Biochemist: How does an antibody grip a site where aromatic rings sit among acidic and basic side chains, many of them on loops? The target is a DUF4878 domain-containing protein from Bacillales.

Its sequence is: MKKLFISFIGLIALLTGCNQGASSEDIANLAYEWEKANFDRDYEQQQKYIYEEGSYEAYKGDEKIDSGLKYGDIRYEIYFDERIERYYIFTDFKNPNGENSVEDNIVLRKKDEEWKVDTSESLDIVRKDISEKFAREACINCK

The starting Fv, numbered sequentially along each chain, is: VH: EVQLLESGGDLIQPGGSLRLSCAASGVILSKYPMSWVRQAPGKGLEWVSIIINPIGIIYADSVKGRFTISRDNSKNTLYLQMHSLRAEDTAVYYCARHNLRGTMDVWGKGTTVTVSS VL: DIVMTQSPSFLSASVGDRVTITCRASQGIENYLAWYQQKPGKAPKLLIQAASTLQSGVPSRFSGSGSGTEFTLTISSLQPEDFATYYCQQYYSTPLTFGQGTKVEIK

Predicted complex (target, then binder):
Amino acid sequence: MKKLFISFIGLIALLTGCNQGASSEDIANLAYEWEKANFDRDYEQQQKYIYEEGSYEAYKGDEKIDSGLKYGDIRYEIYFDERIERYYIFTDFKNPNGENSVEDNIVLRKKDEEWKVDTSESLDIVRKDISEKFAREACINCK
Amino acid sequence: EVQLLESGGDLIQPGGSLRLSCAASGVILSKYPMSWVRQAPGKGLEWVSIIINPIGIIYADSVKGRFTISRDNSKNTLYLQMHSLRAEDTAVYYCARHNLRGTMDVWGKGTTVTVSS
Amino acid sequence: DIVMTQSPSFLSASVGDRVTITCRASQGIENYLAWYQQKPGKAPKLLIQAASTLQSGVPSRFSGSGSGTEFTLTISSLQPEDFATYYCQQYYSTPLTFGQGTKVEIK
Repeated sequence: MKKLFISFIGLIALLTGCNQGASSEDIANLAYEWEKANFDRDYEQQQKYIYEEGSYEAYKGDEKIDSGLKYGDIRYEIYFDERIERYYIFTDFKNPNGENSVEDNIVLRKKDEEWKVDTSESLDIVRKDISEKFAREACINCK
Repeated sequence: EVQLLESGGDLIQPGGSLRLSCAASGVILSKYPMSWVRQAPGKGLEWVSIIINPIGIIYADSVKGRFTISRDNSKNTLYLQMHSLRAEDTAVYYCARHNLRGTMDVWGKGTTVTVSS
Repeated sequence: DIVMTQSPSFLSASVGDRVTITCRASQGIENYLAWYQQKPGKAPKLLIQAASTLQSGVPSRFSGSGSGTEFTLTISSLQPEDFATYYCQQYYSTPLTFGQGTKVEIK
């Protein structure tokens, strides 16, 4: 059991029968990795996180950058829809390259025992609708 | 139905400043890469700038340092702030939404900028 | 910058003709090539993405092919509504660049 959990580094623990508690930090880290890949213009990294191949393109030939975006710079609101096994994450942070604020929506959907970003569903969710339907599972970096 | 509507085009003297707006309906602009594309009279299309998740702002060399692309999410509106305008900036300016696969699948009707004395 | 060169710059054709337009990239762009149609006084319209994938609602007489540096747009049987200017555009890297356009006129 411990051996299986270690082999699943960064994945939601399977044997707890619940993907809450310990999984909230893992889910926020996935959201961070996705945001970091986007702000870095890192096409290869983006492709590792998407649910459907070809559903999100950064310009493949562009030179990637280091945006400087850090996990601790982002406020994460996390909701879980257990009926259809979806995480809904709302991120709020200062643009690492400017003075404006960023608000983003991320839907995670399970594929091959991994959580992946469903870019299409991410376009469809609205924070107000989700927060009124579901109890907030976690709020990370929420001051 | 997704619609983009540009405004703010005008006749202006060289060295002047102008701000173009692109109001969107039927789509949340902040979720898509957005471009400005221009077309001088009788000429082809020229990409001007793109904004991707606010951090992916890229300009054509011909406008870099003079133009600023921005987005106001509360108004669902894209902007192009233009400074130090030149005669060669005379064009119809289109805003365009990129789909997530990278191509411009929705275009506005355009707004005309004329830079002359 | 990736320079896109279209050939021909203009052509005259009759309704029913097979029309072929070529687009050459100054470096490899894989299949990151789009085709747009523009009618006078109108905004461009996306026809084809990924070199060969037709957009929803685009008639099947339009087809695209190619990869790397050479691409073609073919109209198998030209219709009256197809008289327009056609642009190729690479989206492999920024700055995004268009070909100079090909104007298709009635003969």

Structural biologist: It has to cover the rings while giving nearby polar groups suitable partners. Every structure and outcome here is computed, with none measured at the bench. Antibody residues are marked heavy or light.

Biochemist: Heavy L100 rests against target Y56, T119 and L123, with a backbone hydrogen bond to E57. What does L100V do?

Structural biologist: Predicted binding is essentially unchanged, so the start remains the running best. Valine touches target S55 instead, suggesting that leucine's particular contacts are dispensable.

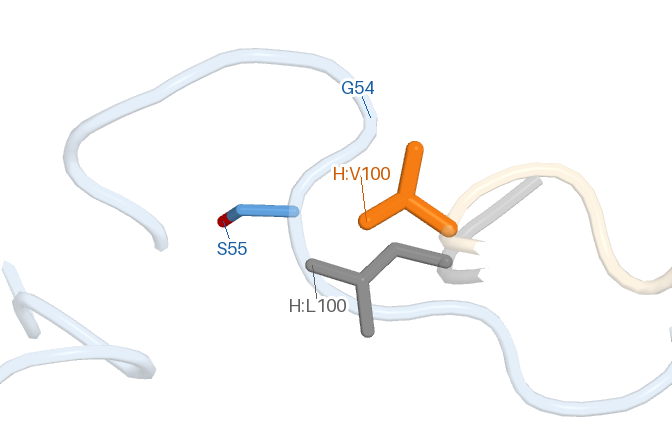
Heavy L100V near target G54 and S55, with the old binder overlaid on the new pose (old side chain gray, new orange, target blue). Here and below, any dashes link polar atoms that lie close in one sampled model; a bond that most other predictions lack is treated as absent in the text.

Biochemist: How about heavy I50L with light Y32D and Y92E? Heavy I50 touches target Y59. Light Y32 hydrogen-bonds to target Y43 and E57 and touches K60, while light Y92 lies against target K60 and G61, bonding backbone to backbone.

Structural biologist: The modelled interface holds level, and nothing is kept. Leucine still touches target Y59, aspartate forms a salt bridge with K60, and glutamate preserves the backbone bonds. The new charge pair may offset the lost hydrogen bonds.

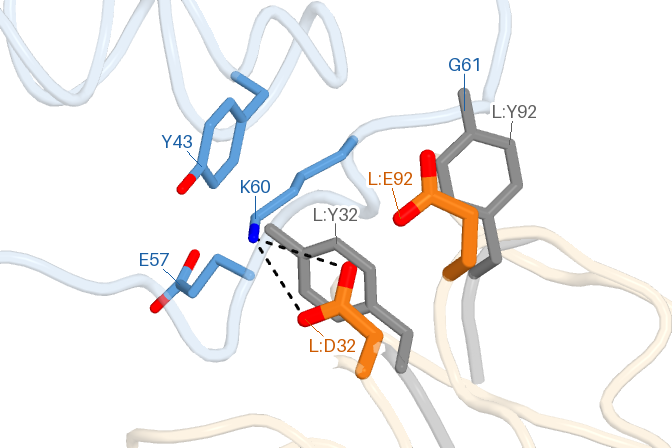
Light Y92E and Y32D beside target Y43, E57, K60 and G61.

Biochemist: Heavy K31 touches target N105 and L123 and bonds to the backbone of S122 and L123. What if heavy K31D joins heavy L100F and light Y32K?

Structural biologist: That variant is predicted to weaken binding and is dropped. No reliable pose emerges, so contacts cannot explain it, though the new lysine might repel target K60.

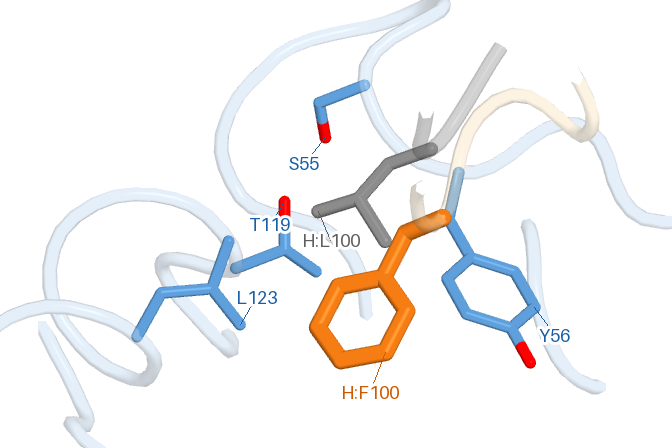
Heavy L100F with target S55, Y56, T119 and L123.

Biochemist: And heavy R101S? The arginine forms a salt bridge with target E52 and bonds to the G54 backbone.

Structural biologist: Expected affinity stays about the same, and arginine remains. Serine only grazes target G54 and Y56, so that salt bridge probably contributes little overall.

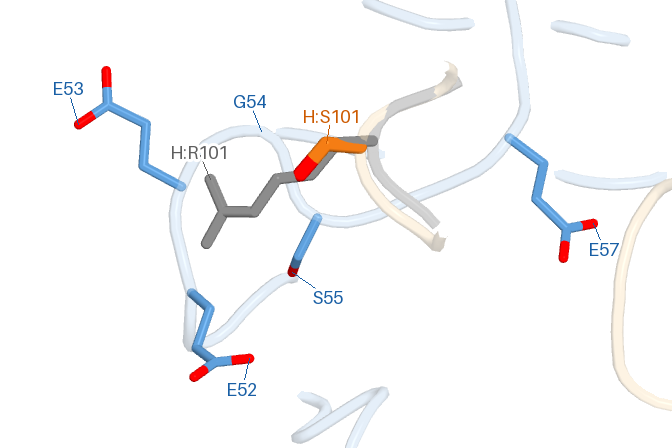
Heavy R101S near target E52, G54 and E57.

Biochemist: Heavy I55, in CDR-H2, leans on target F39. What happens with I55F?

Structural biologist: The modelled interface improves, making this the running best. Phenylalanine keeps target F39 and also reaches N38 and E57, plausibly because its broad ring covers more surface.

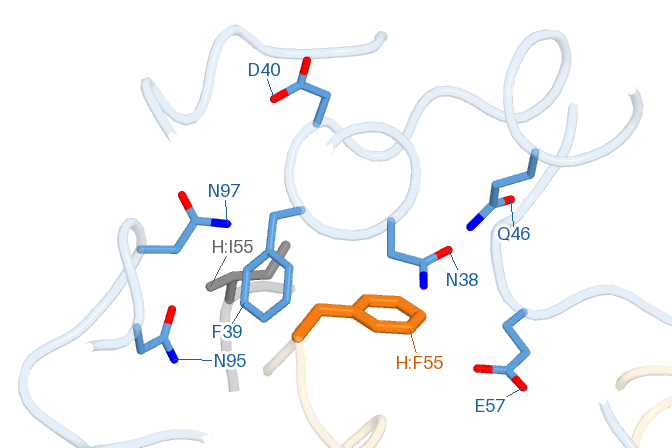
Heavy I55F among target N38, F39 and E57.

Biochemist: On that background, what about heavy N53V, I58Y and H98R? The old residues make only glancing contact: asparagine with target E57, isoleucine with R41 and D62, histidine with Y59.

Structural biologist: Together they are expected to enhance affinity, and all carry forward. Tyrosine lies against target R41, arginine hydrogen-bonds to Y59 and the E57 backbone, and valine has no stable partner. An aromatic ring suits the flat cation of target R41, but no substitution can be credited alone.

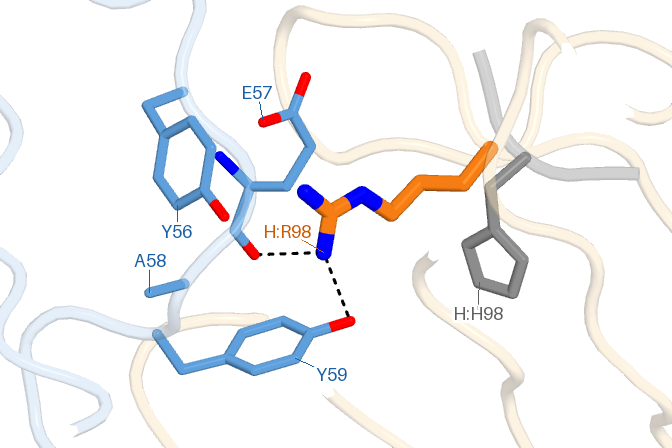
Heavy H98R beside target E57 and Y59.

Biochemist: Light T94 touches target Y59 and D62, bonding to D62 through both backbone and side chain. How does T94S fare?

Structural biologist: The modelled interface deteriorates, so threonine stays. Serine keeps the bonds but loses the packing against target Y59 and D62, presumably for want of the methyl group in this pose.

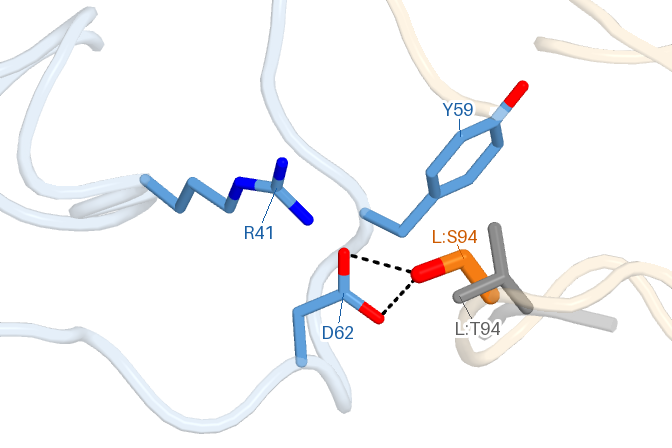
Light T94S with target R41, Y59 and D62.

Biochemist: Take heavy P33L and L100Y with light Y92R. The proline has no lasting contact, the leucine now just brushes target G54 through E57, T119 and S120, and the tyrosine still holds K60 and G61.

Structural biologist: This is predicted to weaken binding greatly and is discarded. Without a dependable pose, the cause is unclear; added bulk and added charge are both candidates.

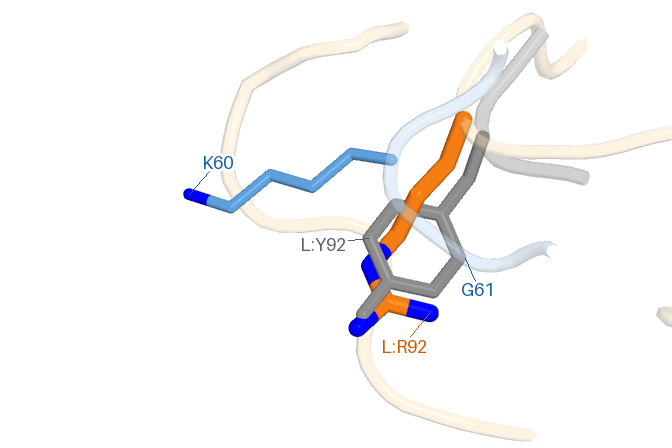
Light Y92R near target K60 and G61, with the variant overlaid on the earlier pose.

Biochemist: What of heavy P54N and G56D with light T94S? Proline sits against target F39, V102 and D104, glycine has no regular partner, and threonine contacts Y59 and D62.

Structural biologist: The combination is predicted to strengthen binding and becomes the running best. The pose shifts, and both new heavy residues touch target F39. Asparagine hydrogen-bonds to target Y56, while aspartate pairs with R41 and bonds to N95 and N97. Serine now reaches target Y59. Since it was unfavorable alone, the gain probably comes from the heavy chain's polar network, although the shift may also suit serine better.

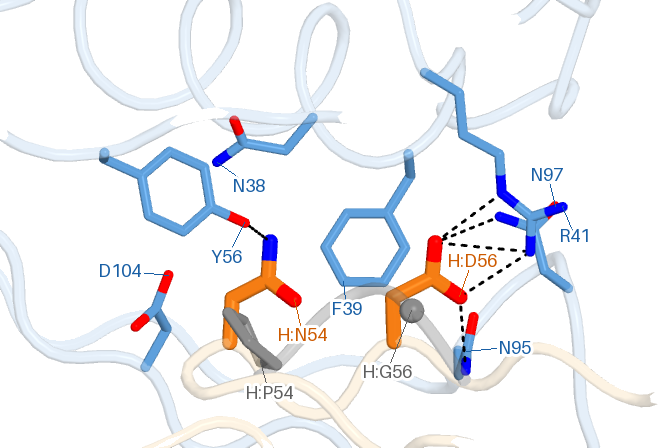
Heavy P54N and G56D among target F39, R41, Y56, N95 and N97.

Biochemist: Suppose heavy N54P, F55I and Y58I restore the starting residues. Asparagine currently engages target F39 and Y56, phenylalanine touches V102 and E103 with a backbone bond to N100, and tyrosine touches R41 and Y59.

Structural biologist: The modelled interface deteriorates sharply, so the running best stands. Proline regains its old contacts, but heavy I55 meets only target N38, and heavy I58 skims target R41 and D62. Heavy D56 also loses target F39 and N95, suggesting that its neighbors help position it.

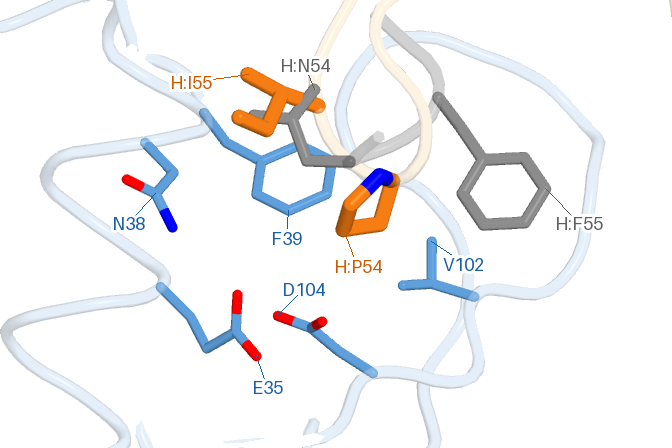
Heavy F55I and N54P near target N38, F39, V102 and D104, with the old binder overlaid on the new pose.

Biochemist: Heavy R98 touches and hydrogen-bonds to target Y59. What follows from R98T?

Structural biologist: It is expected to enhance affinity and is kept. Threonine makes no consistent target contact, so the contacts don't explain the gain. Removing a bulky cation might ease crowding.

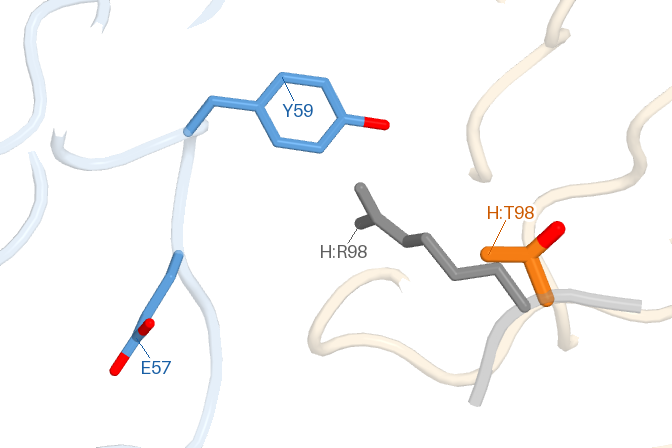
Heavy R98T near target E57 and Y59.

Biochemist: Consider heavy D56N and Y58I with light S93A. Aspartate engages target F39, R41, N95 and N97, tyrosine now bonds to R41 besides touching it and Y59, and serine touches G61.

Structural biologist: Predicted binding weakens substantially, and none is retained. Asparagine keeps target F39 and bonds to the N38 backbone, but loses the salt bridge and the N95 and N97 bonds. Isoleucine touches only target R41, and alanine keeps G61. The looser hold around R41 is a likely cause.

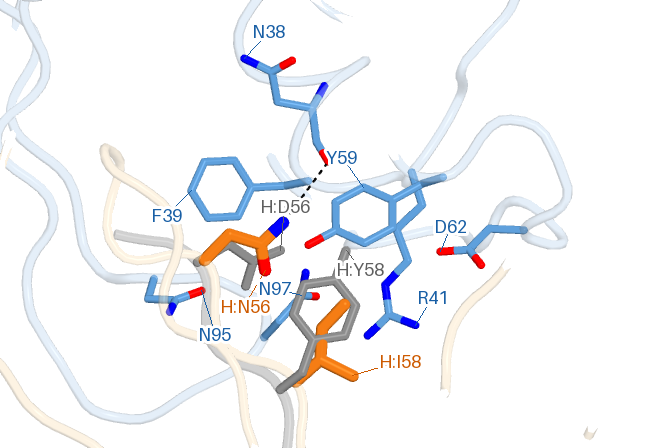
Heavy D56N and Y58I with target N38, F39, R41, Y59, N95 and N97.

Biochemist: And heavy S30K, D56N and Y58F, where the serine scarcely reaches target L123 and the others start as before?

Structural biologist: This variant is expected to reduce affinity markedly and is set aside. Lysine finds no steady partner, and asparagine contacts target N38, F39 and N97. Phenylalanine preserves the packing, yet the salt bridge and hydroxyl bond to target R41 are gone. Ring contact alone seems insufficient, though the substitutions aren't separated.

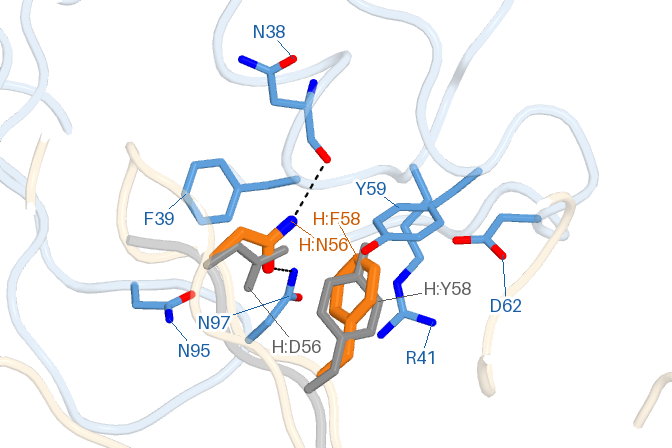
Heavy D56N and Y58F with target N38, F39, R41, Y59 and N97.

Biochemist: What does light Y92R do alone, replacing the tyrosine against target K60 and G61?

Structural biologist: The modelled interface deteriorates severely, so tyrosine stays. No trustworthy pose is available. Because glutamate was tolerated here in an earlier combination, repulsion from target K60 seems likelier than a strict need for a ring.

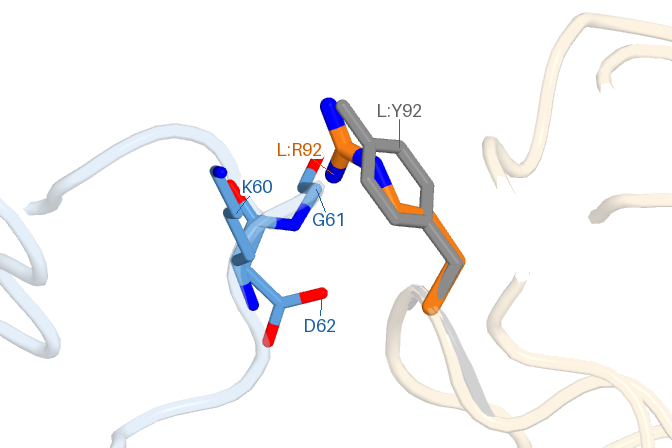
Light Y92R near target K60, G61 and D62, with the variant overlaid on the earlier pose.

Biochemist: Which design is best overall?

Structural biologist: The one carrying heavy N53V, P54N, I55F, G56D, I58Y and H98T with light T94S. Its interface is confidently modelled, and it is predicted to bind far more strongly than the start.

Its sequence is: VH: EVQLLESGGDLIQPGGSLRLSCAASGVILSKYPMSWVRQAPGKGLEWVSIIIVNFDIYYADSVKGRFTISRDNSKNTLYLQMHSLRAEDTAVYYCARTNLRGTMDVWGKGTTVTVSS VL: DIVMTQSPSFLSASVGDRVTITCRASQGIENYLAWYQQKPGKAPKLLIQAASTLQSGVPSRFSGSGSGTEFTLTISSLQPEDFATYYCQQYYSSPLTFGQGTKVEIK

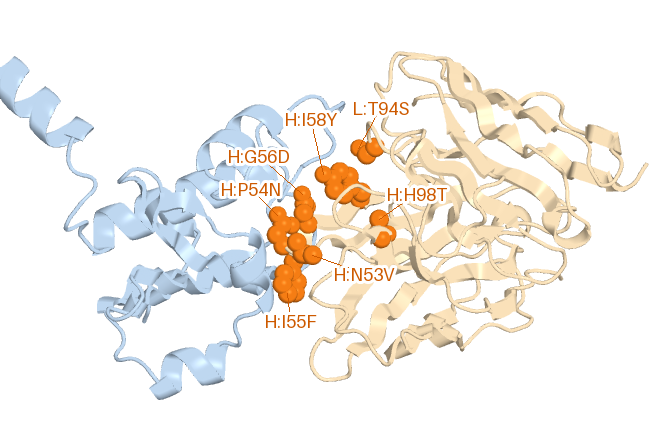
The final complex, with the target pale blue, the binder pale orange and side chains that differ from the start as orange spheres.

Biochemist: So what does this target want from a binder?

Structural biologist: The predictions favor a CDR-H2 that mixes rings with polar groups: phenylalanine at heavy 55 against target V102 and E103, aspartate at heavy 56 and tyrosine at heavy 58 around target R41, and asparagine at heavy 54 toward target Y56. Of these, only phenylalanine has support from a single substitution. Light 92 through 94 follow the target's Y59 to D62 loop, using backbone bonds and a hydroxyl at light 94, while light E30 pairs with target K60.

Threonine is preferred to arginine at heavy 98, and heavy 100 and 101 tolerate smaller residues in the starting design. The predictions argue against arginine at light 92, and against stripping the charge and hydroxyl that surround target R41.